# Tuning a nanobody against a bacterial dehydratase

The target is a *Paenibacillus* (3R)-hydroxymyristoyl-ACP dehydratase: MHFPSIESLIPHRAPFLFVDRLIHLEKGKKAVGIKHISLSEPYLLEAGGKNVFPGTLVLEALAQVSAIAEGKEAADGSLPLLAGLNGFEFTRPVYAGDTLRLEAEIIRKRRGFAISTGTIWIGESMAAQGEILSKD

The starting binder is a 119-residue nanobody: EVQLLESGGGLVQPGGSLRLSCAASGRTGIPDVMAWFRQAPGKERELVSEIDSDGKAAYADSVKGRFTISRDNSKNTLYLQMNSLKPEDTAVYYCNAKLYSPPGIYDYWGQGTLVTVSS

The site spans strand residues of the target, including R21, I23, I34, H36 and T99, and loop residues S38, L39, S40 and A96. It mixes greasy patches with polar and charged groups. Numbering runs sequentially along each chain, without an antibody scheme.

Every structure and every effect on binding here is computed, not measured. Each trial modifies the parent sequence, meaning the best design so far.

## 1. K56Q + A58I

In the binder's CDR2, K56 grazes target S40 and A58 rests against target L39. If the binder carried K56Q + A58I, would its predicted binding get stronger?

No, it would weaken sharply, and the model cannot place the binder reliably. Isoleucine may be too bulky beside L39, though the lost lysine could also matter.

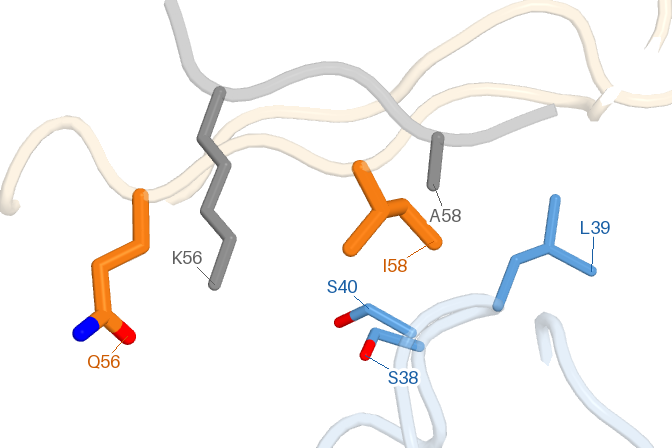
A58I and K56Q near target S38, L39 and S40, with old side chains gray, new ones orange and target residues blue. Each close-up shows one of several predicted models, with close polar atoms joined by dashes; only those that persist from model to model count as bonds in the text.

## 2. D32G + V33L + A58L

In CDR1, D32 forms a salt bridge with target R21 and V33 leans on target H36, while CDR2's A58 meets target L39. In the model, does D32G + V33L + A58L tighten or loosen the complex?

It loosens it greatly, leaving no dependable binding geometry. Glycine cannot make the salt bridge and either leucine could crowd its neighbors, so the cause is unresolved.

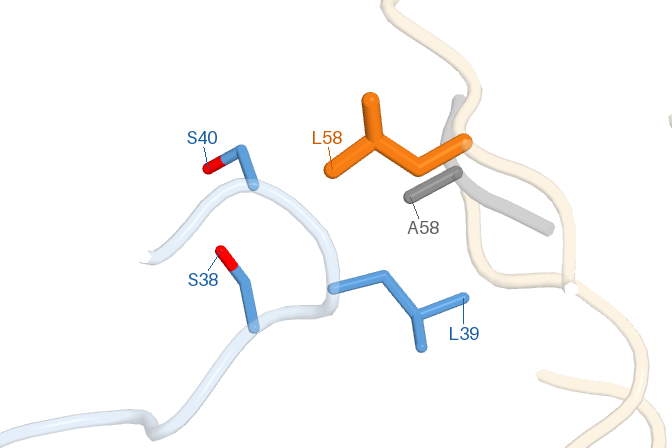
A58L beside target S38, L39 and S40.

## 3. G104L

G104, in CDR3, only brushes target I23. Does G104L undermine the parent sequence's predicted binding?

Yes, it does. Leucine merely skims target I23 and R101. The contacts do not explain the loss, though a branched hydrophobic side chain may suit this loop poorly.

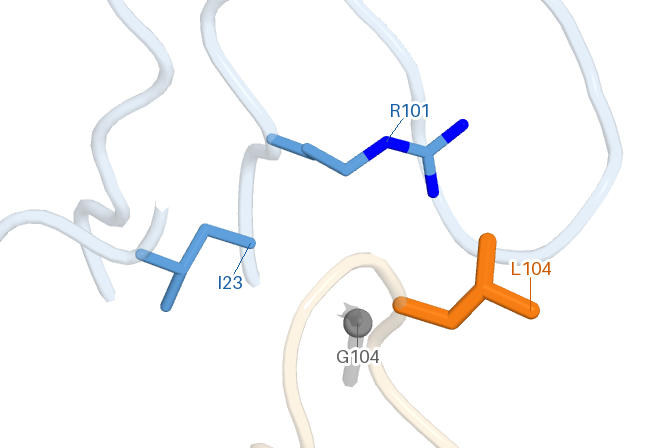
G104L with target I23 and R101.

## 4. Y100I + G104Q + I105F

Within CDR3, Y100 lies against target R21, I34 and T99, G104 grazes I23, and I105 meets I34, T99 and R101. Is Y100I + G104Q + I105F likely to strengthen predicted binding?

No, it is probably neutral, so the parent sequence stays. I100 keeps R21 and I34, F105 keeps I34 and T99, and Q104 still just grazes I23. Binder P102 also picks up target F3. This patch seems to accept different hydrophobic shapes, although gains and losses could be cancelling.

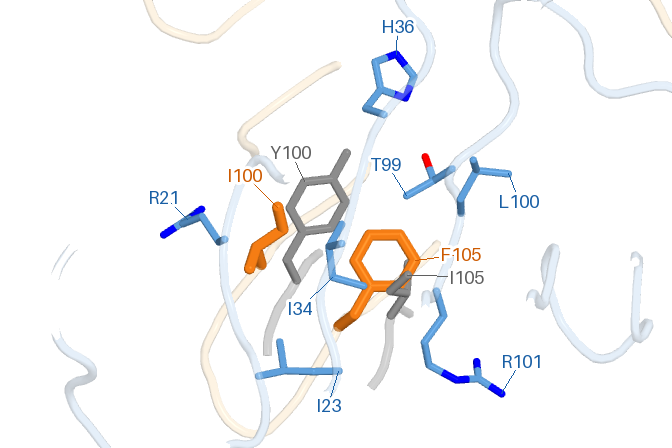
Y100I and I105F among target R21, I34, T99 and R101.

## 5. E50I + Y100P

CDR2's E50 hydrogen-bonds to target H36, S38 and the backbone of L39, while Y100 covers target R21, I34 and T99. Would the model prefer E50I + Y100P to the parent sequence?

No, the parent sequence is predicted to bind far better, and the variant's placement is uncertain. Isoleucine's side chain cannot hydrogen-bond, and proline may distort CDR3. Either could be responsible.

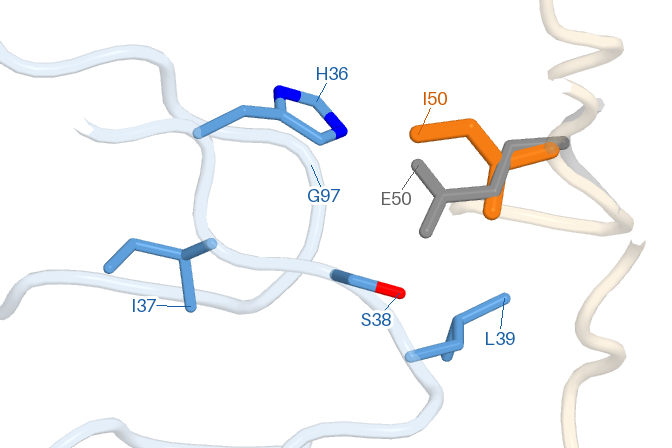
E50I, overlaid on the earlier design's pose, near target H36, S38 and L39.

## 6. I105V

CDR3's I105 sits against target I34, T99 and R101. With I105V, would predicted binding get stronger?

Yes, it would, and this variant becomes the parent sequence. Valine keeps I34 and T99 but gives up R101. One carbon shorter and still branched, it may fit this patch more comfortably.

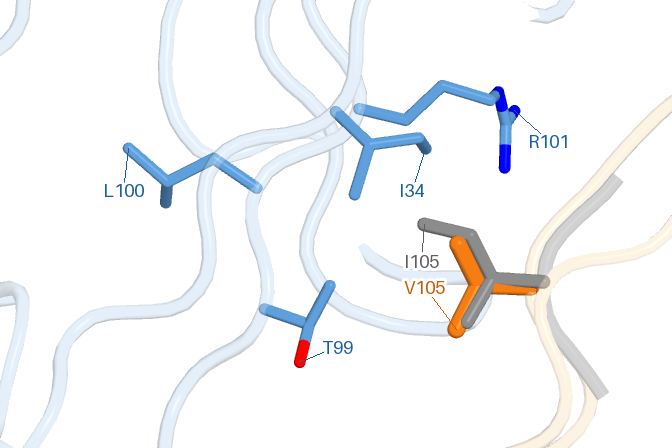
I105V with target I34, T99 and R101.

## 7. E50L

Binder E50 nestles against target S38 and L39, hydrogen-bonding to H36, S38 and the L39 backbone. Does E50L tighten or loosen the modelled complex?

It loosens it drastically, and no trustworthy arrangement emerges. This lone substitution isolates position 50. Leucine offers similar bulk but no carboxylate, probably leaving the target's polar groups without a partner.

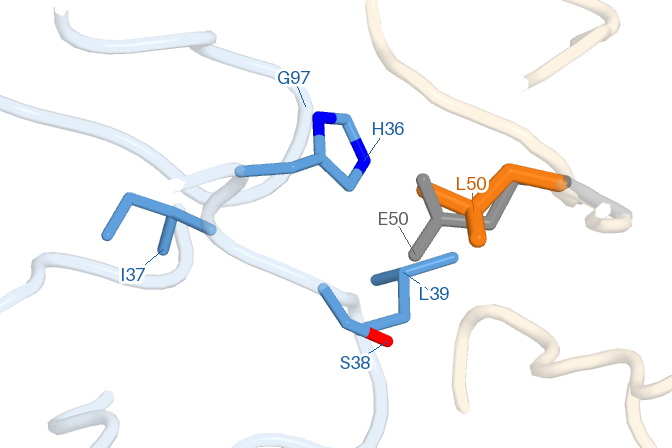
E50L, overlaid on the earlier design's pose, facing target H36, S38 and L39.

## 8. D32L + E50L + Y100V

On the binder, D32 pairs with target R21, E50 bonds to H36, S38 and L39, and Y100 lies over R21, I34 and T99. Does D32L + E50L + Y100V undermine the parent sequence's predicted binding?

Yes, severely, and the model finds no convincing way to dock it. E50L does this by itself, so we learn little about the other substitutions.

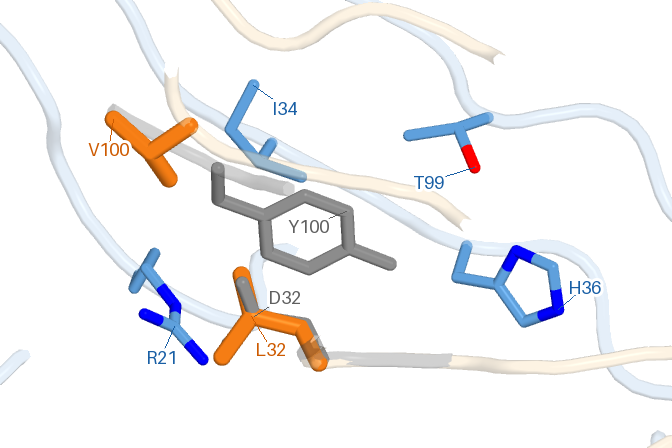
Y100V and D32L, overlaid on the earlier design's pose, near target R21, I34, H36 and T99.

## 9. E50N

Asparagine is a shorter, neutral, polar replacement for the glutamate that bonds to target H36, S38 and L39. Is E50N likely to strengthen binding in the model?

No, it probably weakens it greatly, with the binder's position left unresolved. Polarity alone seems insufficient. The site may need glutamate's reach, its charge or both.

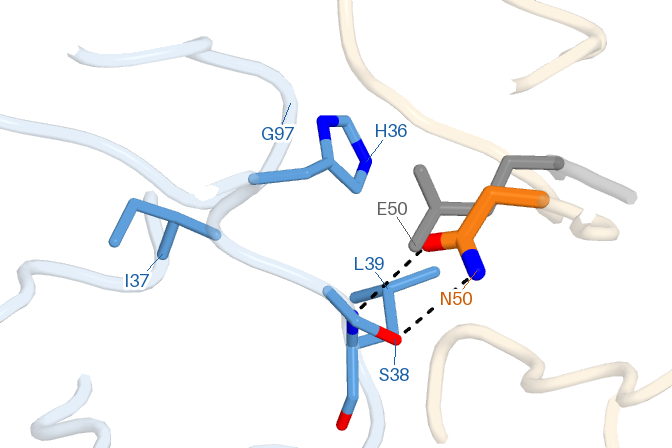
E50N near target H36, S38 and L39.

## 10. P31F

CDR1's P31 has no lasting contact with the target. Would the model prefer P31F to the parent sequence?

No, neither is predicted to bind better, and the substitution is dropped. Phenylalanine finds no steady partner either, which likely explains the tie. Elsewhere, binder D61 no longer sits close to the like-charged target E46, without evident benefit.

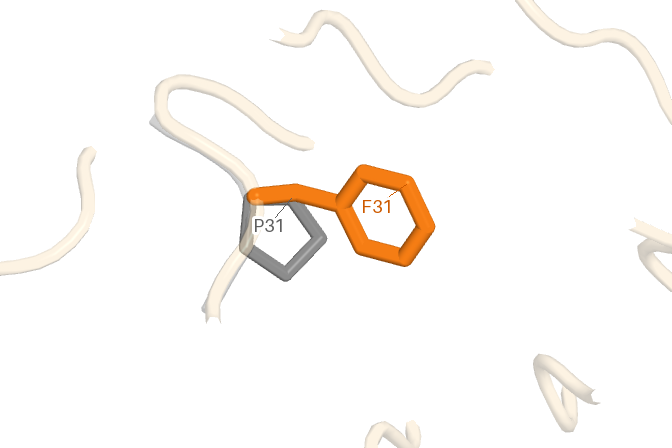
P31F, with no target residue close enough to draw.

## 11. P102L

In CDR3, P102 rests on target I23. If the binder carried P102L, would its predicted binding get stronger?

No, it would weaken instead. Leucine still meets I23, so the contacts alone do not account for this. Proline's rigid ring may help hold the loop in shape.

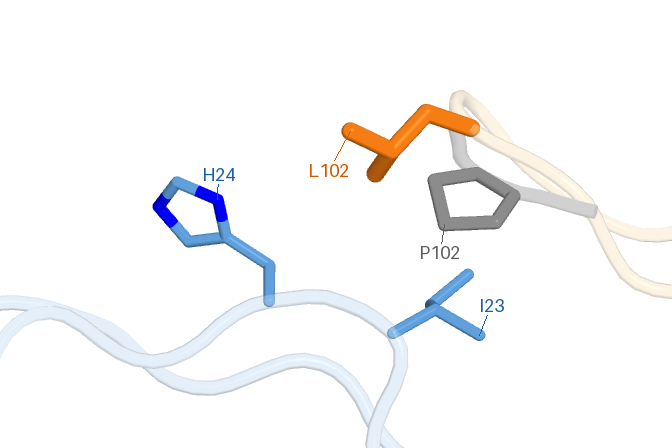
P102L beside target I23 and H24.

## 12. E50G + A58Q + P102I

Binder E50 bonds to target H36, S38 and L39, A58 abuts L39, and P102 touches I23. Does E50G + A58Q + P102I tighten or loosen the modelled complex?

It loosens it substantially, and the binder cannot be positioned with confidence. Losing the glutamate is a plausible cause, but a larger residue at 58 and the missing proline may contribute.

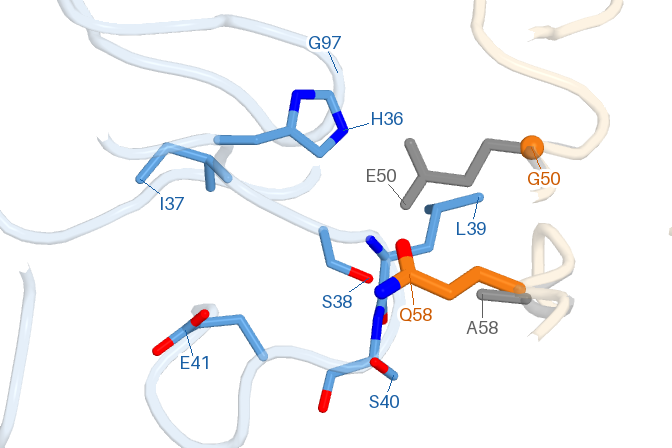
E50G and A58Q, overlaid on the earlier design's pose, near target H36, S38, L39 and S40.

## 13. E50G

Here the only change is to remove the side chain that bonds to target H36, S38 and L39. Does E50G undermine the parent sequence's predicted binding?

Yes, profoundly, again with no reliable docking. Glycine adds no bulk, so crowding is an unlikely explanation. Alongside leucine and asparagine, it suggests that the glutamate's hydrogen bonds anchor the interface.

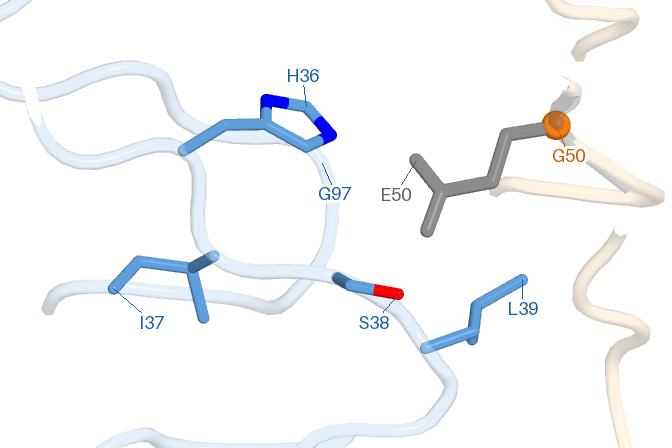
E50G, overlaid on the earlier design's pose, opposite target H36, S38 and L39.

## 14. D32W + Y100M + D107E

CDR1's D32 makes its salt bridge to target R21. In CDR3, Y100 contacts target R21, I34 and T99, while D107 has no regular partner. Is D32W + Y100M + D107E likely to strengthen predicted binding?

Yes, likely, and all three substitutions enter the parent sequence. W32 spreads across target D20, R21, I34, H36 and T99. M100 retains R21 and I34, and E107 stays out of steady contact. Binder K98 gains hydrogen bonds to target T99 and the G97 backbone, while binder P102 eases off I23.

Tryptophan's broad ring may more than repay the lost salt bridge, with flexible methionine making room, but no substitution can be credited alone.

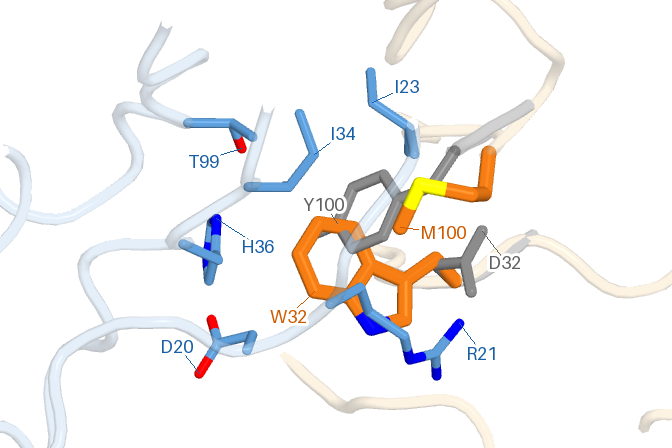
Y100M and D32W against target D20, R21, I34, H36 and T99.

## 15. S53R

CDR2's S53 makes glancing contact with target R21. Would the model prefer S53R to the parent sequence?

No, the parent sequence is predicted to bind better. R53 brings a positive charge close to R21, and binder K98 loses its hydrogen bond to target T99. Repulsion between the arginines is the likely problem.

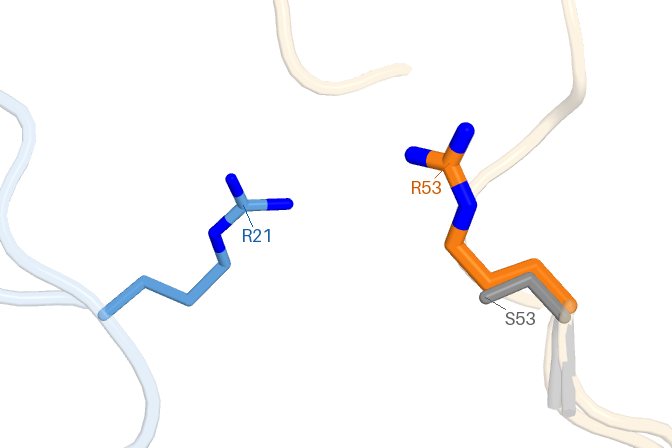
S53R next to target R21.

## 16. V33P + K98N + V105I

Binder V33 and K98 both touch target H36, with K98 also hydrogen-bonding to G97 and T99. V105 meets target I34 and T99. With V33P + K98N + V105I, would predicted binding get stronger?

No, it would weaken markedly, and the model settles on no credible complex. Asparagine may be too short for lysine's bonds, proline may disturb the backbone, and V105I reverses an earlier gain. Their shares cannot be separated.

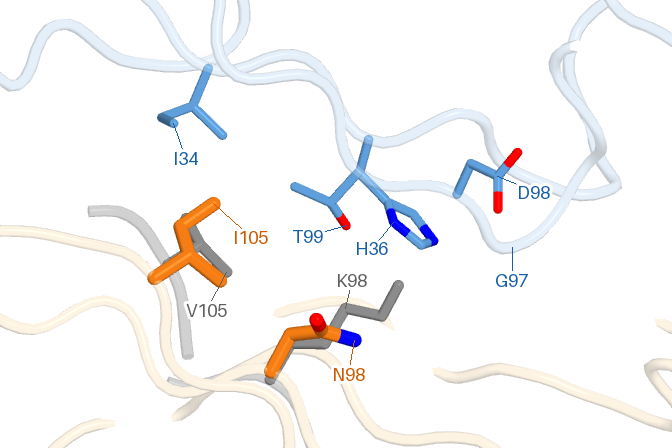
V105I and K98N, overlaid on the earlier design's pose, near target I34, H36, G97 and T99.

## 17. S101T + P103E

In CDR3, S101 makes no consistent target contact, and P103 skims target I23 and R101. Does S101T + P103E tighten or loosen the modelled complex?

It tightens it, and both substitutions join the parent sequence. T101 and E103 only brush I23, and framework E44 sits less snugly against target K50 while keeping their salt bridge. These contacts do not explain the gain, which might come from loop shape or charge.

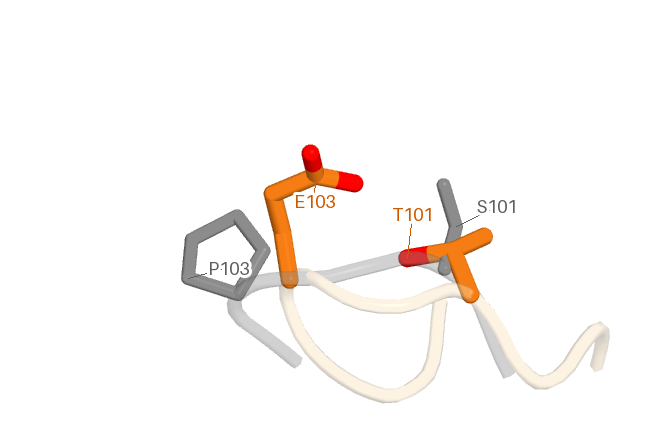
P103E and S101T, with no target residue close enough to draw.

## 18. A58I + P102L + V105I

Binder A58 rests against target L39, P102 now just grazes I23, and V105 sits on I34 and T99. Does A58I + P102L + V105I undermine the parent sequence's predicted binding?

Yes, heavily, leaving the binding geometry uncertain, so the parent sequence stands. Leucine at 102 and isoleucine at 105 were each disfavored in earlier comparisons, and I58 may add crowding at L39.

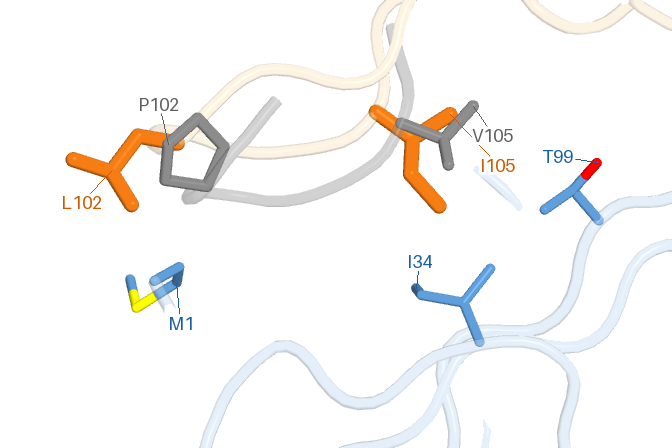
P102L and V105I, overlaid on the earlier design's pose, with target M1, I34 and T99.

## What this target wants

The best design comes from trial 17 and carries D32W + Y100M + S101T + P103E + I105V + D107E. It is predicted to bind far better than the start, with a confidently modelled interface.

Its sequence is: EVQLLESGGGLVQPGGSLRLSCAASGRTGIPWVMAWFRQAPGKERELVSEIDSDGKAAYADSVKGRFTISRDNSKNTLYLQMNSLKPEDTAVYYCNAKLMTPEGVYEYWGQGTLVTVSS

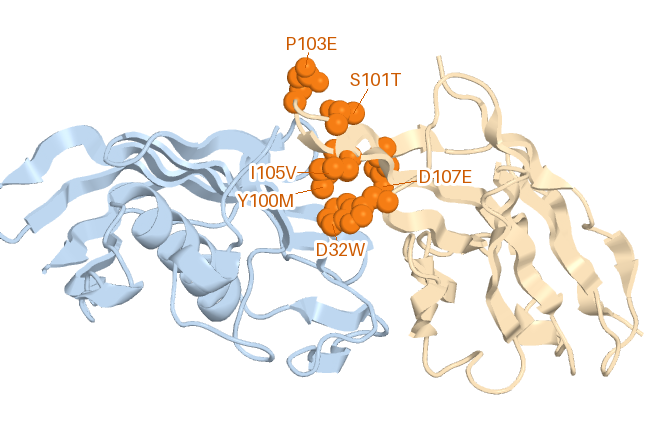
The final complex, with the target pale blue, the binder pale orange and side chains that differ from the start as orange spheres.

Above all, the predictions favor glutamate at binder position 50, hydrogen-bonded to target H36, S38 and the L39 backbone. Leucine, asparagine and glycine each fall far short.

Around target I34, they favor well-fitted hydrophobic side chains: valine over isoleucine at 105, and tryptophan at 32 with methionine at 100, a pairing tested only together with E107. T101 and E103 are likewise favored jointly, for unclear reasons.

The modelled interface also rests on binder V33 against target H36, K98 bonding to G97 and T99, and A58 against L39. Keeping these looks prudent: every variant with a larger residue at 58 fares badly, though none of these positions is changed alone. Framework L47, on target L39 and A96, and E44, paired with target K50, go untested.

Finally, the predictions argue against leucine at binder positions 102 and 104, and against arginine at 53, beside target R21.